The surface this nanobody covers on its target, a YraN family protein from Veillonella montpellierensis, combines a helix bearing charged and hydrophobic side chains with a neighboring strand and nearby loops.

The target sequence is: MDSKLFNKRWLGQHGEEKAVSYLIKKGYHILSTNYTCPFGEIDIIAMIDEMIVFVEVKTRTSIRYGIPIEAVNWKKRQHIKKTAFHYIDQEGLYDRNIRFDVIAIVVHDDDSYDIEHYEMCF

The starting nanobody is: QVQLQESGGGLVQAGGSLRLSCAASGSIDNILQMGWYRQAPGKEREFVAGINDKGVTAYADSVKGRFTISRDNDTVYLQMNSLKPEDTAVYYCAAIVESPEDPGGVLLYWGQGTQVTVSS

Here is the predicted structure of the unmutated complex.
Amino acid sequence: MDSKLFNKRWLGQHGEEKAVSYLIKKGYHILSTNYTCPFGEIDIIAMIDEMIVFVEVKTRTSIRYGIPIEAVNWKKRQHIKKTAFHYIDQEGLYDRNIRFDVIAIVVHDDDSYDIEHYEMCF
Amino acid sequence: QVQLQESGGGLVQAGGSLRLSCAASGSIDNILQMGWYRQAPGKEREFVAGINDKGVTAYADSVKGRFTISRDNDTVYLQMNSLKPEDTAVYYCAAIVESPEDPGGVLLYWGQGTQVTVSS
């Protein structure tokens, strides 16, 4: 059985689940997944050390050494921030520190993957 | 694969207390986090409290200091003190479980919910 092909297709569908597991193992608590409001969506909302962390998850293939993480473009950043403030209002979290992170799930040619976690990315 | 059964909801006067229980059964060896969420009529489901497999807890600001989450093996409890009418909601137990079929993946399970009503 060719596990390489199966894992690539499956990993593309389930990258957010990999990120959730990674975050929990790093000591985060998951507050919400796929949070949606009229302003946009946030993939993962988590908490660590009283801080609220809003996480964008990206899945990509490993293509070249040294290629920097793709920036979340300005329009996407605005939607994420508006959505985050909607969540903060809904939950009454006005006095909490917040952070915006990116998690990249990087799939390699042998169907293994790495997780790159970029804290305070925007 | 995992079944969650809530109990302990009911009607209580403001200032009172309730204790919710959630028993997990089935393939429970890989539970990474259990917790409670709630949904009031016309509102989104919101996080209330969570506890991970190392016993570390987290709380929403709205319940911190009044609610206490704890875990005994495959059962999680939510002690709710100093209840307010604003706490009226359906409370759902949730579990995040490591997937046996996809290393590093997770599955999210929900209970059916238990009603908590706080009268003034």

Residues are numbered sequentially along each chain, without an antibody numbering scheme. At the start, the binder's CDR3 lies along the target helix from Glu17 to Lys25, while CDR1, CDR2 and framework residues meet the strand from His29 to Leu31. All structures and outcomes here come from computation, and no affinity is measured.

How does predicted affinity change with isoleucine 96 to arginine, at a CDR3 position resting against the target's Ile24 and Ile30? It falls sharply, and no reliable binding pose emerges. A long, charged side chain probably suits this hydrophobic patch poorly. The starting design remains the current lead.

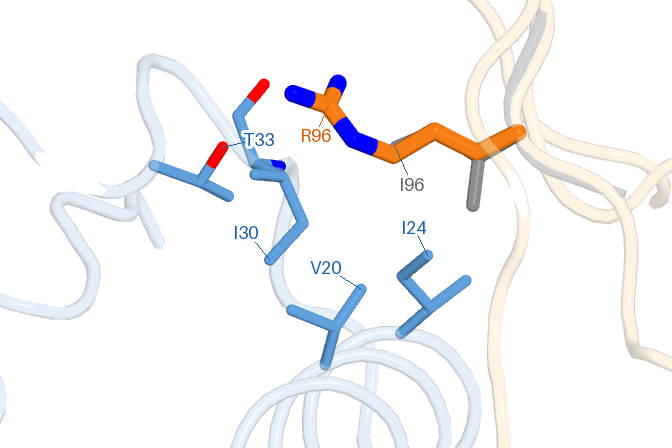
Isoleucine 96 to arginine, laid onto the earlier pose near Val20, Ile24, Ile30 and Thr33, with the old side chain gray, the new one orange and target residues blue. Dashes in these pictures mark polar contacts in a single prediction; the text follows the consensus of the predictions, so the two can differ.

Should I expect serine 99 to lysine, at a CDR3 position with no steady target contact, to boost binding? Yes, a boost is predicted. Lys99 forms a salt bridge with the target's Glu17, plausibly giving that acid a partner it lacked. The binder's Leu32 also gains contact with Ser21, and its Gly104 makes a backbone-to-backbone hydrogen bond with Lys18. This variant becomes the current lead.

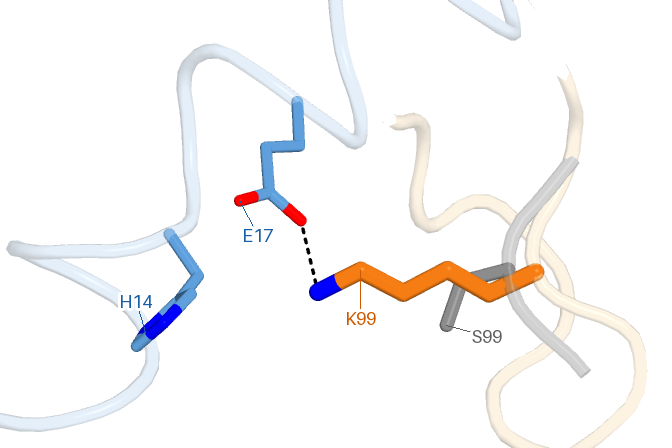
Serine 99 to lysine, with the target's His14 and Glu17.

What's the likely effect of isoleucine 51 to serine, where the CDR2 residue only grazes the target's His29? Likely no real change in binding. Serine grazes His29 too, suggesting that this side chain contributes little to the interface. The binder's Lys54 gains contact with the target's Lys25 without evident benefit, and Ile51 stays.

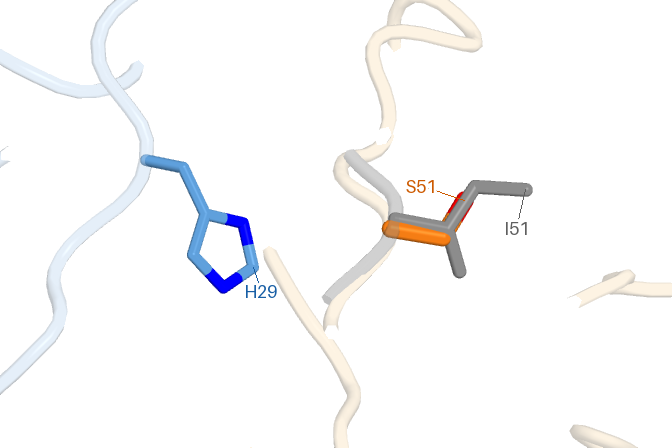
Isoleucine 51 to serine, with the target's His29.

Does the variant with tyrosine 59 to glutamate, at a CDR2 residue whose backbone hydrogen-bonds to the target's Arg96, gain or lose affinity against the current lead? Neither; predicted affinity is about the same. Glutamate keeps the bond, which needs only the main chain, and that probably explains the tolerance. Tyr59 is retained.

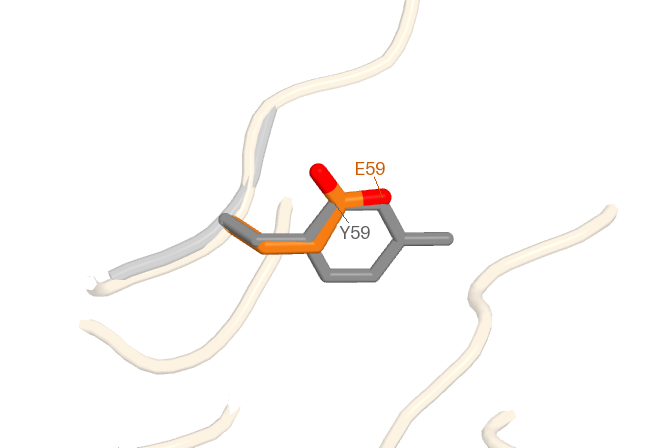
Tyrosine 59 to glutamate, with no target residue close enough to be drawn.

What happens to binding with glutamate 98 to glutamine, given that this CDR3 acid hydrogen-bonds to the target's Ser21 and forms a salt bridge with Lys25? It likely goes down. Glutamine only brushes those residues, and the binder also loses Leu32's contact with Ser21 and Pro103's backbone bond to Lys18. Since the side chains are similar in size, the negative charge seems to be what matters. Glu98 stays.

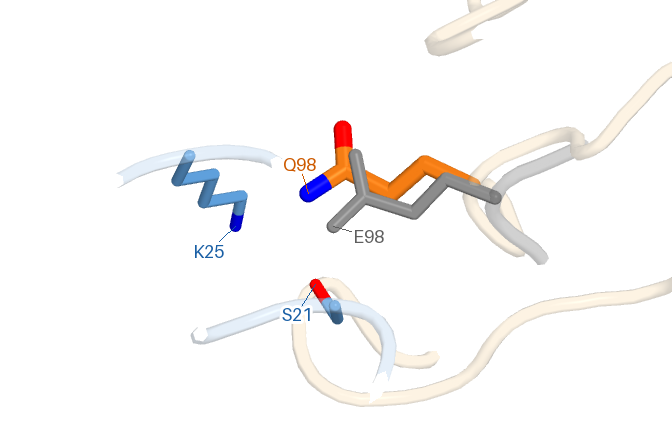
Glutamate 98 to glutamine, with the target's Ser21 and Lys25.

What change in predicted affinity follows glycine 104 to valine, where the CDR3 backbone bonds to the backbone of the target's Lys18? It drops steeply. Valine touches the target's Lys18 and Tyr113 and makes a backbone bond to Ser21, but the original bond disappears, as does the one from the binder's Pro103 to Lys18. The loop may need glycine's flexibility and small size to sit against the helix, and the lead keeps it.

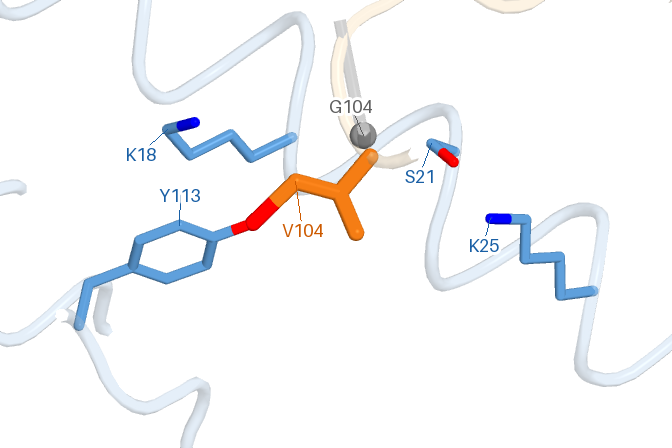
Glycine 104 to valine, with the target's Lys18, Ser21, Lys25 and Tyr113.

Should I expect stronger binding from asparagine 52 to arginine, at a CDR2 position in faint contact with the target's Gly27 and His29? Yes, stronger binding is likely. Arginine lies against both residues and hydrogen-bonds to the Gly27 backbone. Its length probably lets it reach a backbone oxygen that asparagine cannot. Arg52 joins Lys99 in the current lead.

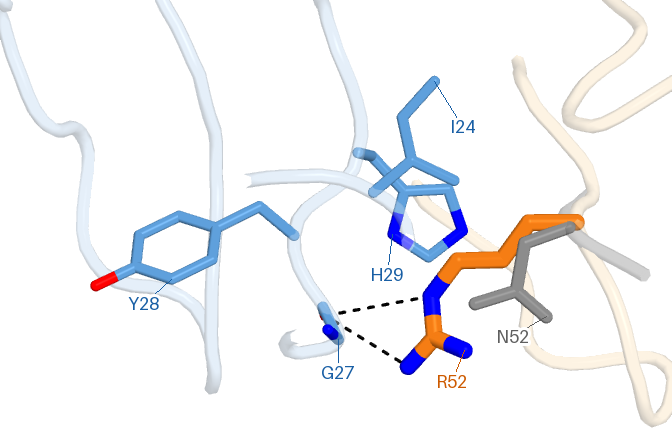
Asparagine 52 to arginine, with the target's Ile24, Gly27, Tyr28 and His29.

What's the likely effect of aspartate 102 to glutamate, where the CDR3 acid pairs with the target's Lys18 but sits near the like-charged Glu17? Binding is predicted to stay much the same. Glutamate preserves both the salt bridge and the unfavorable neighbor, so the extra length apparently leaves the balance intact. Asp102 remains.

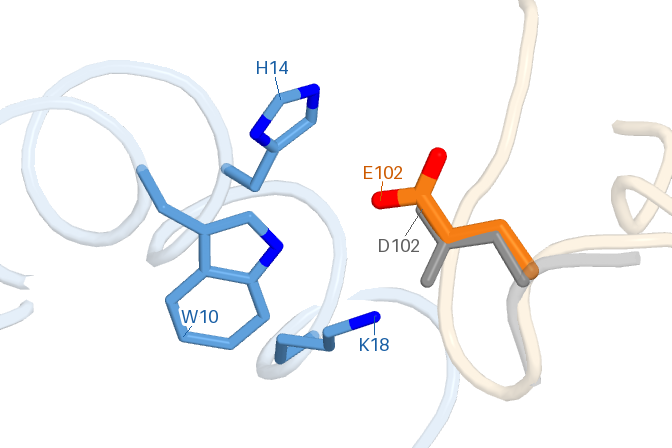
Aspartate 102 to glutamate, with the target's Trp10, His14 and Lys18.

Does leucine 108 to histidine, at a CDR3 position lacking any consistent target contact, gain or lose affinity against the current lead? It gains predicted affinity. Histidine makes only glancing contact with the target's Thr33, while the binder's framework Glu44 acquires a hydrogen bond to the target's Tyr35. The benefit may be indirect, as the histidine's own contact hardly explains it. His108 is carried forward.

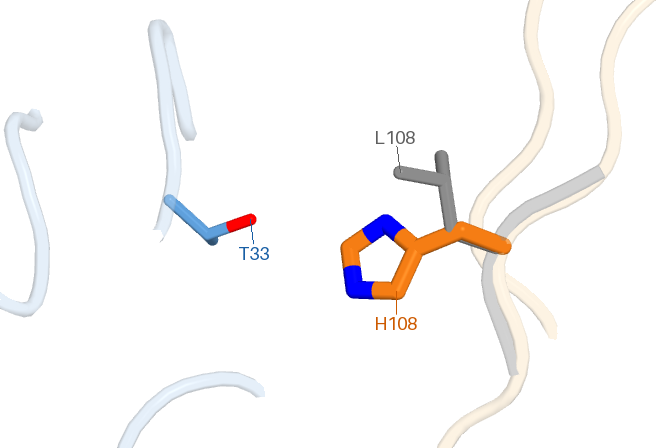
Leucine 108 to histidine, with the target's Thr33.

What happens to binding with valine 106 to histidine, where the CDR3 valine nestles against the target's Glu17, Val20 and Ser21? It likely goes far down, and the variant has no dependable pose. A larger, more polar ring may fit badly where a compact hydrophobic group meets the helix. Val106 stays.

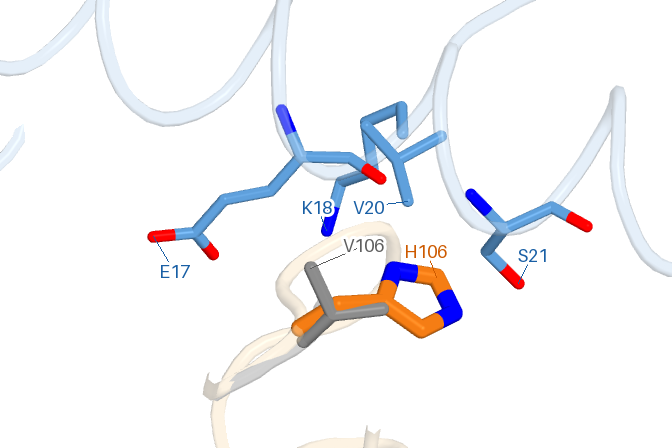
Valine 106 to histidine, laid onto the earlier pose near the target's Glu17, Lys18, Val20 and Ser21.

How does predicted affinity respond to valine 106 to asparagine, at that same contact with Glu17, Val20 and Ser21? It falls heavily, again without a convincing pose. Asparagine is close to valine in size, so bulk alone cannot account for both results. The position more likely needs a nonpolar side chain, and valine is kept.

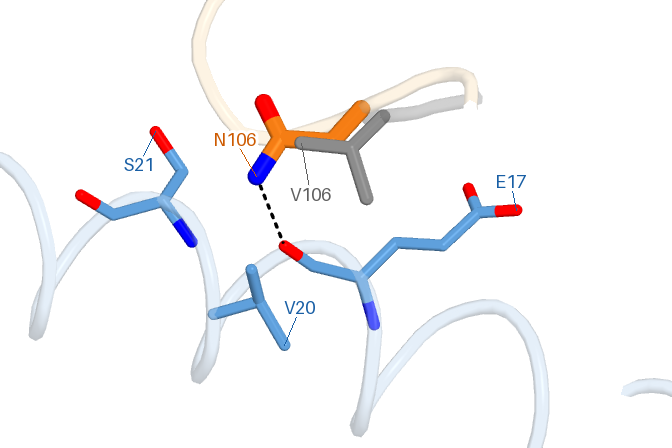
Valine 106 to asparagine, with the target's Glu17, Val20 and Ser21.

Should I expect a boost from isoleucine 96 to aspartate, now that the isoleucine touches the target's Val20 as well as Ile24 and Ile30? No, expect a large decline, with no trustworthy pose. Both charges fare badly here, which suggests a cost for replacing hydrophobic contact with a group that prefers water. Ile96 remains.

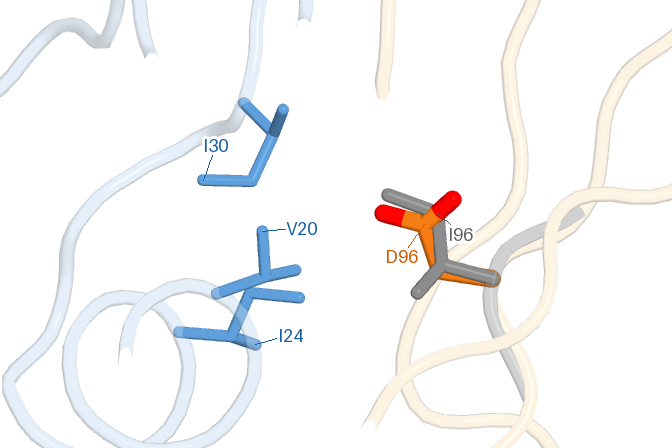
Isoleucine 96 to aspartate, laid onto the earlier pose near the target's Val20, Ile24 and Ile30.

What's the likely effect of arginine 52 to asparagine, a reversal at the residue that bonds to the target's Gly27 backbone and lies against Gly27 and His29? Likely a large loss in binding. Asparagine only skims His29, and the bond from the binder's Glu44 to Tyr35 also disappears. This supports the idea that arginine's reach matters, with His108 present too. Arg52 stays.

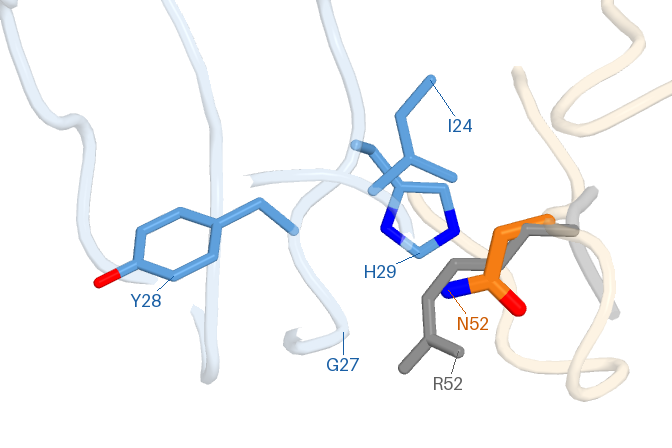
Arginine 52 to asparagine, with the target's Ile24, Gly27, Tyr28 and His29.

Is affinity gained or lost with glutamine 33 to tyrosine, where the CDR1 glutamine touches the target's His29 and Ile30 and hydrogen-bonds to the Ile30 backbone? Much predicted affinity is lost. Tyrosine contacts Ile24 and His29 but gives up the bond. The binder's Tyr37 also loses its contact and backbone bond with Leu31, and Glu44 its bond with Tyr35. The ring probably disturbs the fit along the strand, and Gln33 is retained.

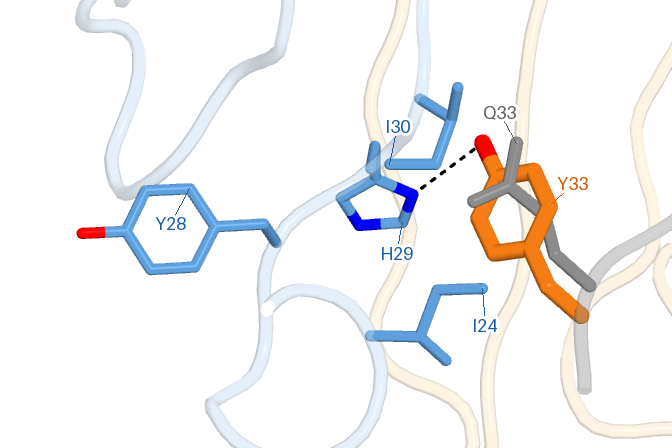
Glutamine 33 to tyrosine, with the target's Ile24, Tyr28, His29 and Ile30.

What happens to binding with leucine 32 to isoleucine, where the CDR1 leucine leans on the target's Ser21 and Ile24? It likely goes down. Isoleucine keeps the Ile24 contact but loses Ser21, although the binder's Glu98 regains a hydrogen bond to that serine. Branching nearer the backbone may fit the helix less well. Leu32 stays.

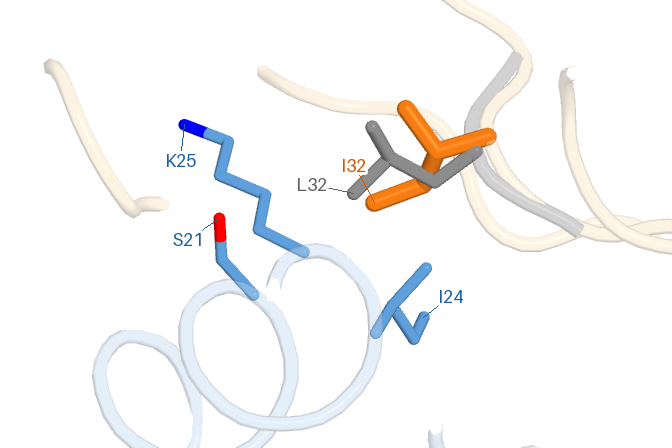
Leucine 32 to isoleucine, with the target's Ser21, Ile24 and Lys25.

How does predicted affinity change with glutamine 33 to asparagine, at the residue touching the target's His29 and Ile30 and bonding to the Ile30 backbone? It falls sharply, and no credible pose is found. The shorter amide probably cannot reach the strand. Together with the tyrosine variant, this suggests that both glutamine's length and its chemistry matter, and the lead is unchanged.

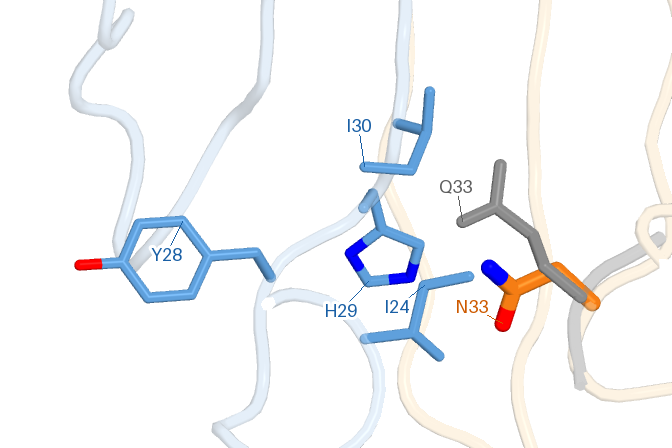
Glutamine 33 to asparagine, laid onto the earlier pose near the target's Ile24, Tyr28, His29 and Ile30.

The best design overall combines serine 99 to lysine, asparagine 52 to arginine and leucine 108 to histidine. Its modelled interface is confident, and it is predicted to bind far better than the start.

Its sequence is: QVQLQESGGGLVQAGGSLRLSCAASGSIDNILQMGWYRQAPGKEREFVAGIRDKGVTAYADSVKGRFTISRDNDTVYLQMNSLKPEDTAVYYCAAIVEKPEDPGGVLHYWGQGTQVTVSS

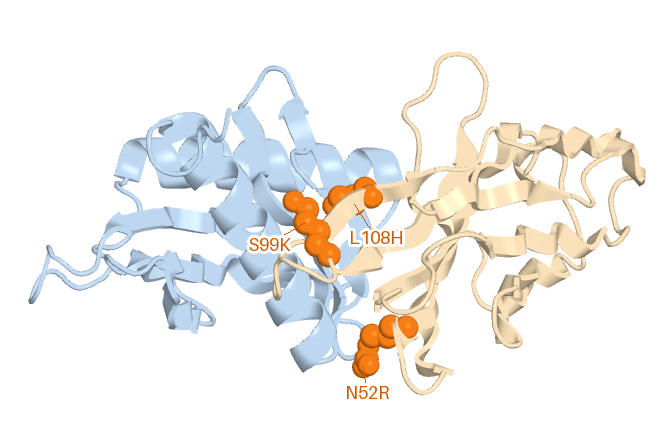
The final complex, with the target pale blue, the binder pale orange and the side chains that differ from the start as orange spheres.

What does this target want from a binder? The predictions favor a hydrophobic center, with the binder's Leu32, Ile96 and Val106 covering the target's Val20, Ser21, Ile24 and Ile30. Around it they favor complementary charges: Lys99 for the target's Glu17 and Glu98 for Lys25, while either acid serves at binder position 102 opposite Lys18.

Along the strand and adjoining loop, they favor side chains that reach the target's backbone, namely Gln33 to Ile30 and Arg52 to Gly27. Framework Tyr37 also bonds to that strand, though it is never varied. His108 is favored for less clear reasons, and binder positions 51 and 59 tolerate the substitutions tried.

The predictions argue against charge at binder position 96, polar residues at 106, neutralizing Glu98 and adding bulk at Gly104. Even close relatives, such as isoleucine for Leu32 or asparagine for Gln33, are best avoided where the modelled fit appears to depend on shape and reach.